# Nanobody edits against a bacterial SnoaL-like domain protein

Target, a bacterial SnoaL-like domain protein: MSDTSGQTVNRFLNALHAKDVPAALEQVSENAQITVFPMQIRKGPKLVIDTLLTDIVRAFPDVLITVRNVISVGNVAVAEFKLEGTQSADFLGAINQEKHLDLDTAWRFTVEAGAITGIDAYWCQNQLYRRLAIKRQDHVTIV

Starting nanobody, numbered sequentially along the chain: EVQLVESGGGLVQAGGSLRLSCVASGISLARSLHAWYRQPPGNERDWVATIEGPTIDYADSVKGRFTVSRDNAKNTLYLQMNSLEPEDTATYYCWDFRNNIWGQGTLVTVSS

Modelled complex:
């Protein structure tokens, strides 16, 4: 049975919704390239998505994934979804203040032979900062 | 204050070796994902290597030539670069996942 790119992506998102990071990662090829644009990470290894998913579940143990749309064309699928939860640990530079997150995001997946070989993740950093009550400051390191 | 400071860049002949350092302050390198990236002149920033705990991944272009290591006592991440080629010429950056910060970079120039 041949899976569409959308079916593979739905298995990935369902696993994340269940907070089953290992099951989500089973959908991802060992040679996958991971880009997380808001973090300025480009063409990183599978470990990037492993760490991101693990950190999402760690910082938001009540995380809720609401899938708004999955658009599939050939070997590419774009999932538009919302992440919600109450922060319980530091997350991506945001000190834990127990704020509620609702973050709209879109992830573009490339799927080959039933496995995810690429993830490009997009979200608005301003939305993240506002929800987690971070003052908008430069994070430039001074030497 | 959280900082990453790269050092060890310079001019080296092809075939030579160079060791880069990334010193962290305000955070511990022991428990987060870190990466080395490089930006060749006129090009976008390319992934070089990642490290988290015992797990280290390398880009295909540097496997066998570059080695990442960490000294937790000095809170320093290293990139040992051997068998350098002119194509390795770039500004090299380190990155910390937990705080999502980058260092300011150290320039490596490999001459023929």
């Amino acid at each position: 049975m041949s899976d569409t790119s959308g079916q593979t992506v739905n298995r990935f998102l369902n696993a994340l919704h269940a907070k089953d990071v290992p099951a989500a990662l089973e959908q991802v090829s060992e040679n996958a390239q991971i880009t997380v644009f808001p973090m300025q990470i480009r063409k990183g290894p599978k470990l990037v998505i492993d760490t991101l998913l693990t950190d999402i579940v760690r910082a938001f143990p009540d995380v809720l994934i609401t899938v708004r749309n999955v658009i599939s064309v050939g070997n590419v699928a774009v999932a538009e979804f919302k992440l919600e939860g109450t922060q319980s640990a530091d997350f991506l530079g945001a000190i834990n203040q127990e704020k509620h997150l609702d973050l709209d995001t879109a992830w573009r997946f490339t799927v080959e032979a039933g496995a995810i070989t690429g993830i490009d993740a997009y979200w608005c950093q301003n939305q993240l900062y506002r929800r987690l009550a971070i003052k908008r400051q430069d994070h430039v390191t001074i030497v | 204050e959280v900082q990453l400071v790269e050092s060890g860049g310079g001019l080296v002949q092809a075939g030579g070796s160079l060791r880069l350092s990334c010193v962290a302050s305000g955070i511990s390198l022991a428990r987060s994902l870190h990466a080395w990236y490089r930006q060749p002149p006129g090009n976008e920033r390319d992934w070089v290597a990642t490290i988290e705990g015992p797990t280290i991944d390398y880009a295909d272009s540097v496997k066998g030539r570059f080695t990442v290591s960490r000294d937790n006592a000095k809170n320093t991440l290293y990139l040992q670069m051997n068998s350098l080629e002119p194509e390795d010429t770039a500004t090299y950056y380190c990155w910390d996942f937990r705080n999502n910060i980058w260092g300011q970079g150290t320039l490596v120039t490999v001459s023929s």

All structures and binding outcomes here were predicted computationally, and none was measured.

## E to K at position 52, T to I at position 55, R to A at position 98

In the starting binder, E52 in CDR2 hydrogen-bonded to target T51, and T55 grazed target L47. R98 in CDR3 formed a salt bridge with target D55 and a backbone hydrogen bond with G93, but lay near the target's R58.

The predicted gain was large, and this mutant became the parent. K52 kept the hydrogen bond and added packing against L47, which I55 only brushed. A98 gave up the salt bridge and bonded through its backbone to both L92 and G93. Relief of repulsion from R58 and better packing may both have helped.

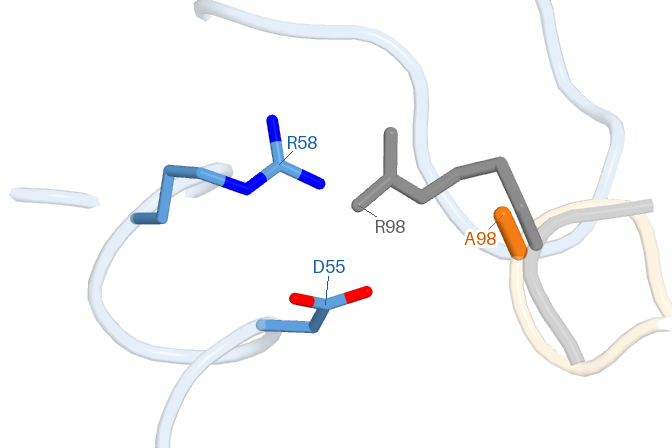
R to A at position 98 beside target D55 and R58, with the old side chain gray, the new one orange and target residues blue. Here and below, any dashes link polar atoms that lie close in one sampled model; the text follows the consensus of the predictions, so the two can differ.

## F to L at position 97, N to S at position 99

The parent's F97 in CDR3 nestled among target M39, T51, L52, D55 and L92, while N99 skimmed L92 and G93.

This mutant ranked lower and was dropped. L97 reached only M39 and T51, and S99 remained peripheral. Leucine probably filled the site less well than the ring, though the serine may have contributed.

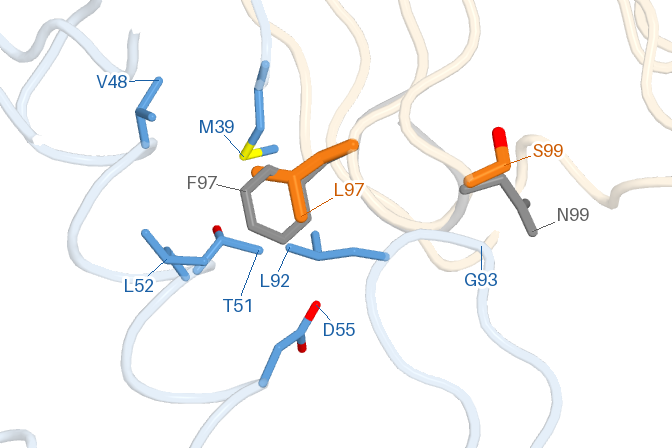
F to L at position 97 and N to S at position 99, with target M39, T51, L52, D55, L92 and G93.

## T to N at position 50, N to G at position 99

Binder T50 in CDR2 rested against target P45, and N99 lay at the edge of L92 and G93.

The predicted effect was strongly negative, so the parent stayed. N50 made only glancing contact with P45 and L47, while G99 touched as lightly as before. Poorer fit at 50 or a floppier CDR3 could have been responsible.

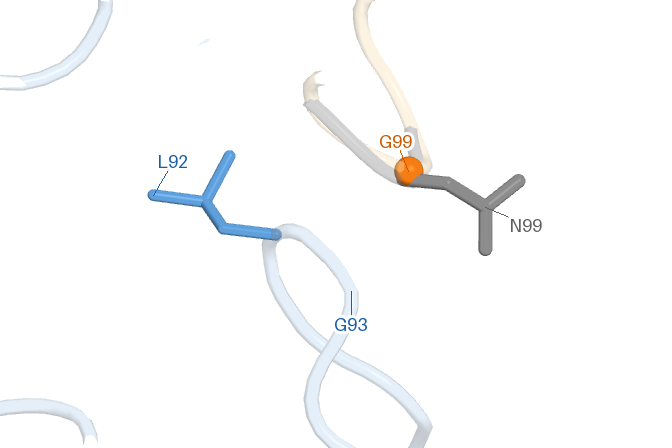
N to G at position 99 near target L92 and G93.

## H to Q at position 34, D to L at position 57

Binder H34 in CDR1 had no consistent contact with the target, and D57 in CDR2 lay against target P45.

The pair was predicted to strengthen binding and was carried forward. Q34 also stayed off the target, whereas L57 covered both P45 and L47. Elsewhere, binder N100 picked up target L92, and binder L33 lost V48. Replacing a charge with a hydrocarbon beside nonpolar residues was the likelier cause, although neither edit was tested alone.

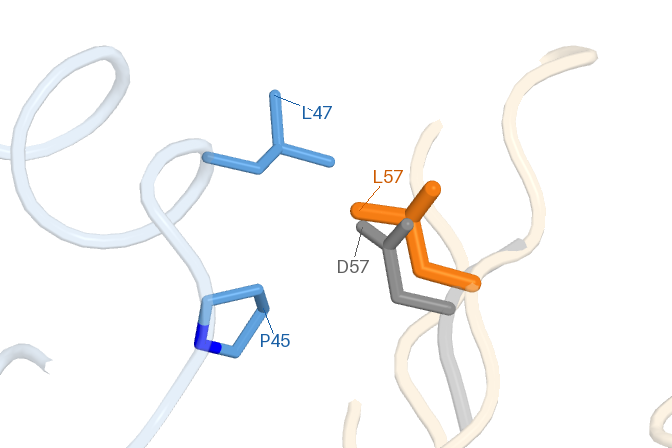
D to L at position 57 with target P45 and L47.

## L to W at position 33, N to L at position 100

The parent's L33 in CDR1 leaned on L47 and T51 of a target helix. N100 in CDR3 touched target M39 and L92.

A large predicted loss ruled this mutant out. It could not be placed reliably on the target, leaving no contacts to interpret. Tryptophan may have been too bulky against the helix, or leucine a poor substitute for the polar N100.

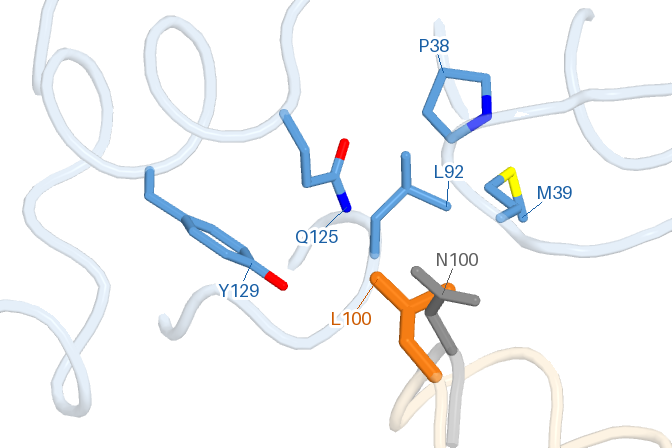
N to L at position 100 among target P38, M39, L92, Q125 and Y129.

## W to F at position 95, F to S at position 97, I to Y at position 101

In the binder's CDR3, W95 contacted target M39 and I41, F97 filled the site between M39, L92 and the helix, and I101 made no lasting contact.

The mutant ranked far lower and was discarded. Modelling gave no dependable binding position. Exchanging the F97 ring for a small polar group was a plausible cause, but the three edits could not be separated here.

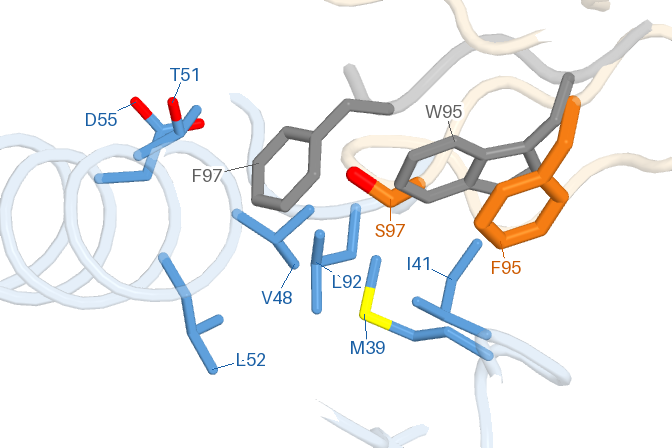
F to S at position 97 and W to F at position 95, overlaid on the parent's pose, with target M39, I41, T51, L52, D55 and L92.

## T to E at position 50, I to A at position 55

By now the parent's T50 sat against target P45, and its I55 against target L47.

These edits were predicted to weaken binding sharply and were not kept. E50 contacted P45 and L47, A55 scarcely reached L47, and binder Y37 lost its hydrogen bond to the backbone of target R42. Putting a charge on this nonpolar patch while removing hydrophobic cover probably cost more than the added contact returned.

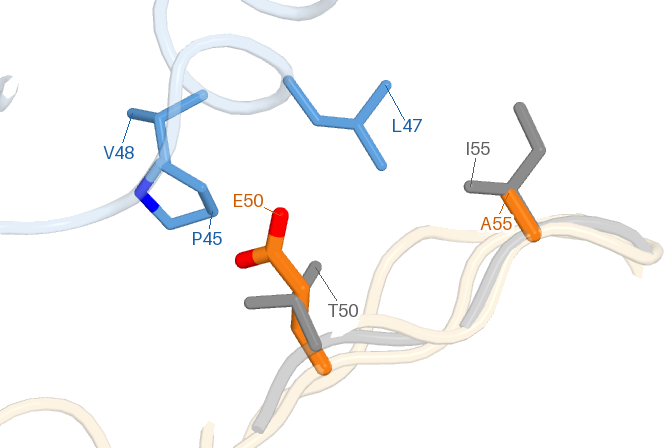
T to E at position 50 and I to A at position 55 near target P45, L47 and V48.

## S to T at position 28

Binder S28 in CDR1 had no regular partner on the target.

The predicted effect was neutral, and the parent was retained. T28 also stayed clear, as might be expected of a conservative edit outside the interface. Binder T50 lost its contact with target P45 at no apparent cost.

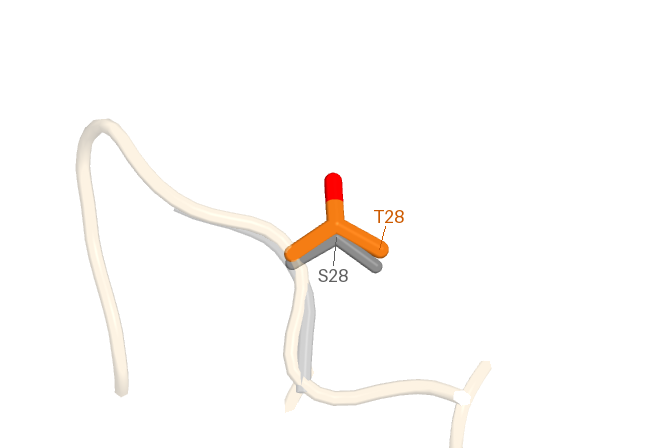
S to T at position 28, with no target residue close enough to draw.

## F to Y at position 97, N to H at position 100

Binder F97 was surrounded by target M39, T51, L52, D55 and L92, and N100 shared M39 and L92.

The result was a predicted loss, leaving the parent in place. Y97 hydrogen-bonded to D55 but lost L52, and H100 added hydrogen bonds to target Q40 and Q125. Other contacts shifted: binder L33 left target T51, and A98 lost its backbone bond to L92. The new polar bonds apparently did not make up for the disturbed fit.

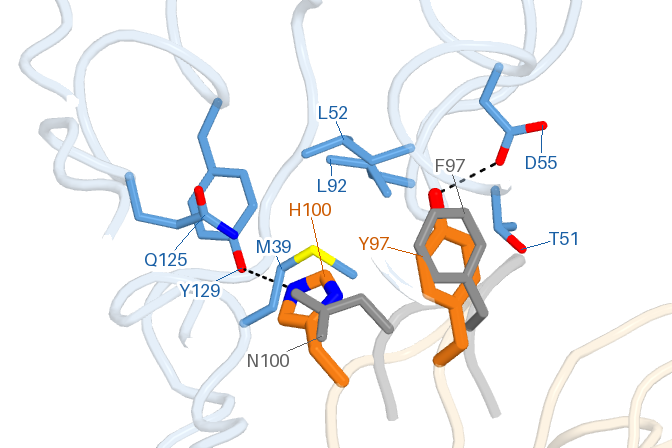
F to Y at position 97 and N to H at position 100, with target M39, T51, L52, D55, L92 and Q125.

## L to P at position 33

The parent's L33 lay against target L47 and T51.

This edit alone had a strongly negative predicted effect and was rejected. No trustworthy pose emerged. Proline has a shorter reach, lacks a backbone NH and restricts the chain, so it may have both removed packing and distorted CDR1.

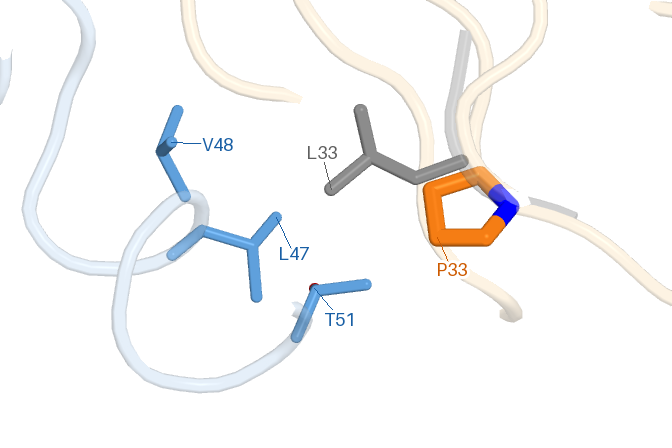
L to P at position 33 beside target L47, V48 and T51.

## L to G at position 33, T to N at position 50, K to Y at position 52

Binder L33 and K52 both contacted target L47 and T51, with K52 hydrogen-bonding to T51, while T50 touched P45.

The mutant ranked far below the parent and was set aside. It docked differently: G33 made no stable contact, N50 bonded to the backbone of target Q40, and Y52 lay among M39, I41, T51 and L92, hydrogen-bonding to D55. Losing the original grip on the helix may have let the binder slip into a less favorable arrangement.

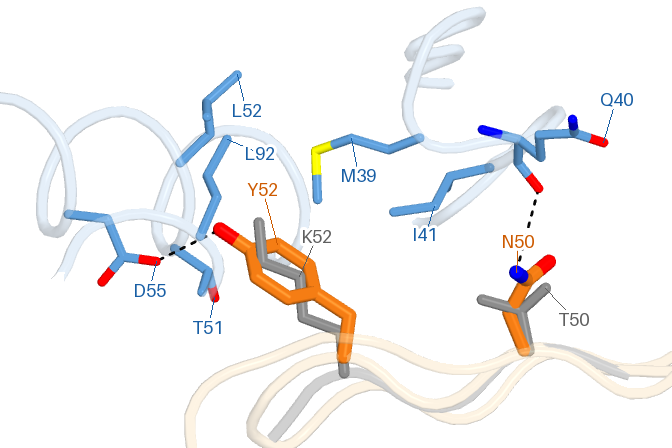
K to Y at position 52 and T to N at position 50, with the parent overlaid on the new pose, near target M39, Q40, I41, T51, D55 and L92.

## A to H at position 98, N to E at position 100

The backbone of binder A98 hydrogen-bonded to target L92 and G93, and N100 rested on M39 and L92.

Binding was predicted to weaken greatly, so neither edit was kept. Those contacts all survived, and E100 added a hydrogen bond to target Q125, so the contacts did not explain the loss. Partly burying a charge beside M39 and L92 was one possibility.

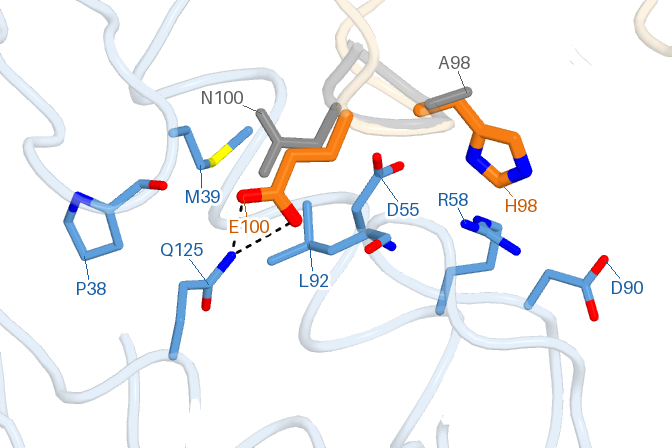
N to E at position 100 and A to H at position 98, with target M39, D55, R58, L92 and Q125.

## W to F at position 95

The parent's W95, at the base of CDR3, contacted target M39 and I41.

Made alone, this edit gave a predicted gain, and the mutant became the parent. F95 touched only I41. Binder F97 gained I41 and released target D55, while binder W102 left I41 and T50 left P45. The smaller ring may have let F97 settle into more nonpolar surroundings. This also suggested that the earlier mutant containing F95 had suffered from its edits at 97 or 101.

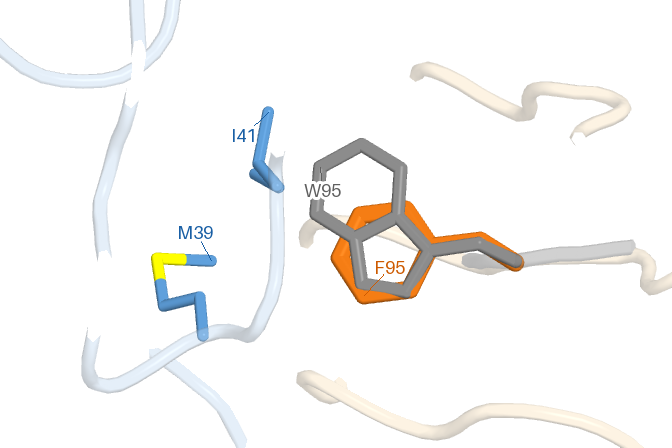
W to F at position 95 with target M39 and I41.

## L to M at position 33, L to M at position 57, N to S at position 100

Binder L33 contacted target L47 and T51, L57 covered P45 and L47, and N100 met M39 and L92.

The predicted loss was large, and the parent stood. M33 added V48, but M57 lost L47 and S100 hardly reached its partners. Binder I55 also came off L47, and binder D46 lost a salt bridge to target R42. Thinner coverage of L47, M39 and L92 probably outweighed the added contact.

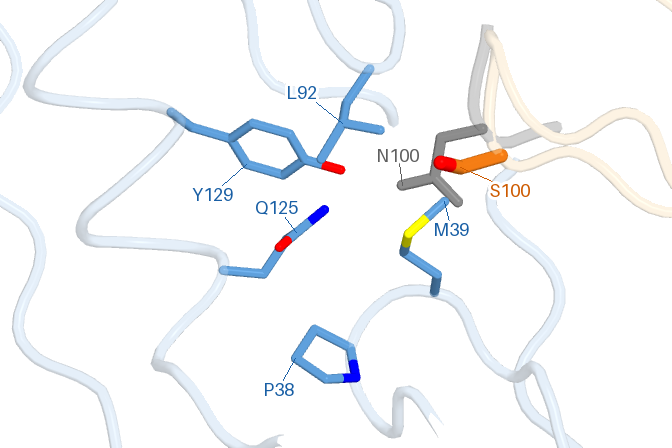
N to S at position 100 among target P38, M39, L92, Q125 and Y129.

## K to Q at position 52, I to P at position 55

The parent's K52 and I55 both pressed against target L47, and K52 hydrogen-bonded to T51.

This mutant ranked much lower and was not adopted. Q52 only brushed L47 and T51, and P55 fell out of contact. CDR2 had seemingly lost much of its hold on the helix, and proline may also have reshaped the loop.

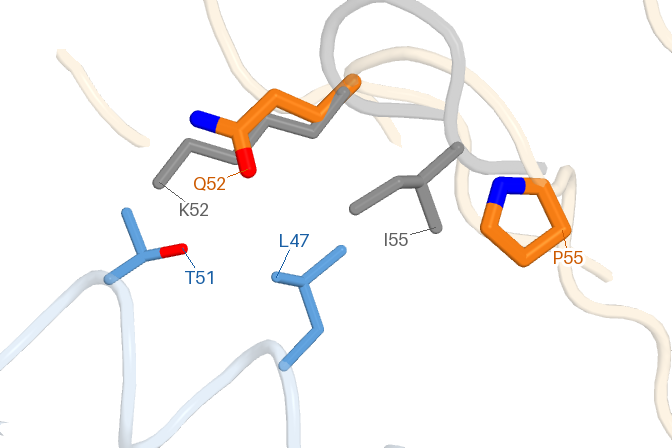
K to Q at position 52 and I to P at position 55 near target L47 and T51.

## The resulting design and what the target favors

The best design was the mutant made by W to F at position 95 alone, which inherited Q34, K52, I55, L57 and A98. It ranked far above the start, with a confidently predicted interface.

Final sequence: EVQLVESGGGLVQAGGSLRLSCVASGISLARSLQAWYRQPPGNERDWVATIKGPIILYADSVKGRFTVSRDNAKNTLYLQMNSLEPEDTATYYCFDFANNIWGQGTLVTVSS

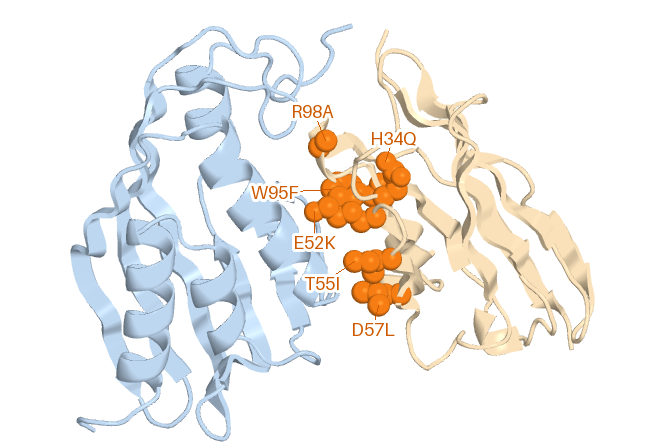
The final complex, with the target pale blue, the binder pale orange and side chains that differ from the start as orange spheres.

The predictions favored hydrophobic cover over target P45 and L47, supplied by binder L33, I55 and L57, with the long K52 lying along L47 and hydrogen-bonding to T51. In CDR3, they favored phenylalanine at 95 against target I41, and at 97 among M39, I41, T51, L52 and L92. A small, neutral A98 suited the backbone pairing with L92 and G93, with the neutral, polar N100 alongside.

The binder's unedited framework held the target stretch from M39 to P45: Y37 and W102 bonded to its backbone, W47 rested on G44 and P45, and D46 formed a salt bridge with R42.

The predictions disfavored proline at binder position 33. Mutants that added acids at 50 or 100, shortened 55, or otherwise replaced L33, T50, F97, N99 or N100 also ranked lower, although those edits always came with others. Extra hydrogen bonds did not rescue them, and close nonpolar fit appeared to matter more.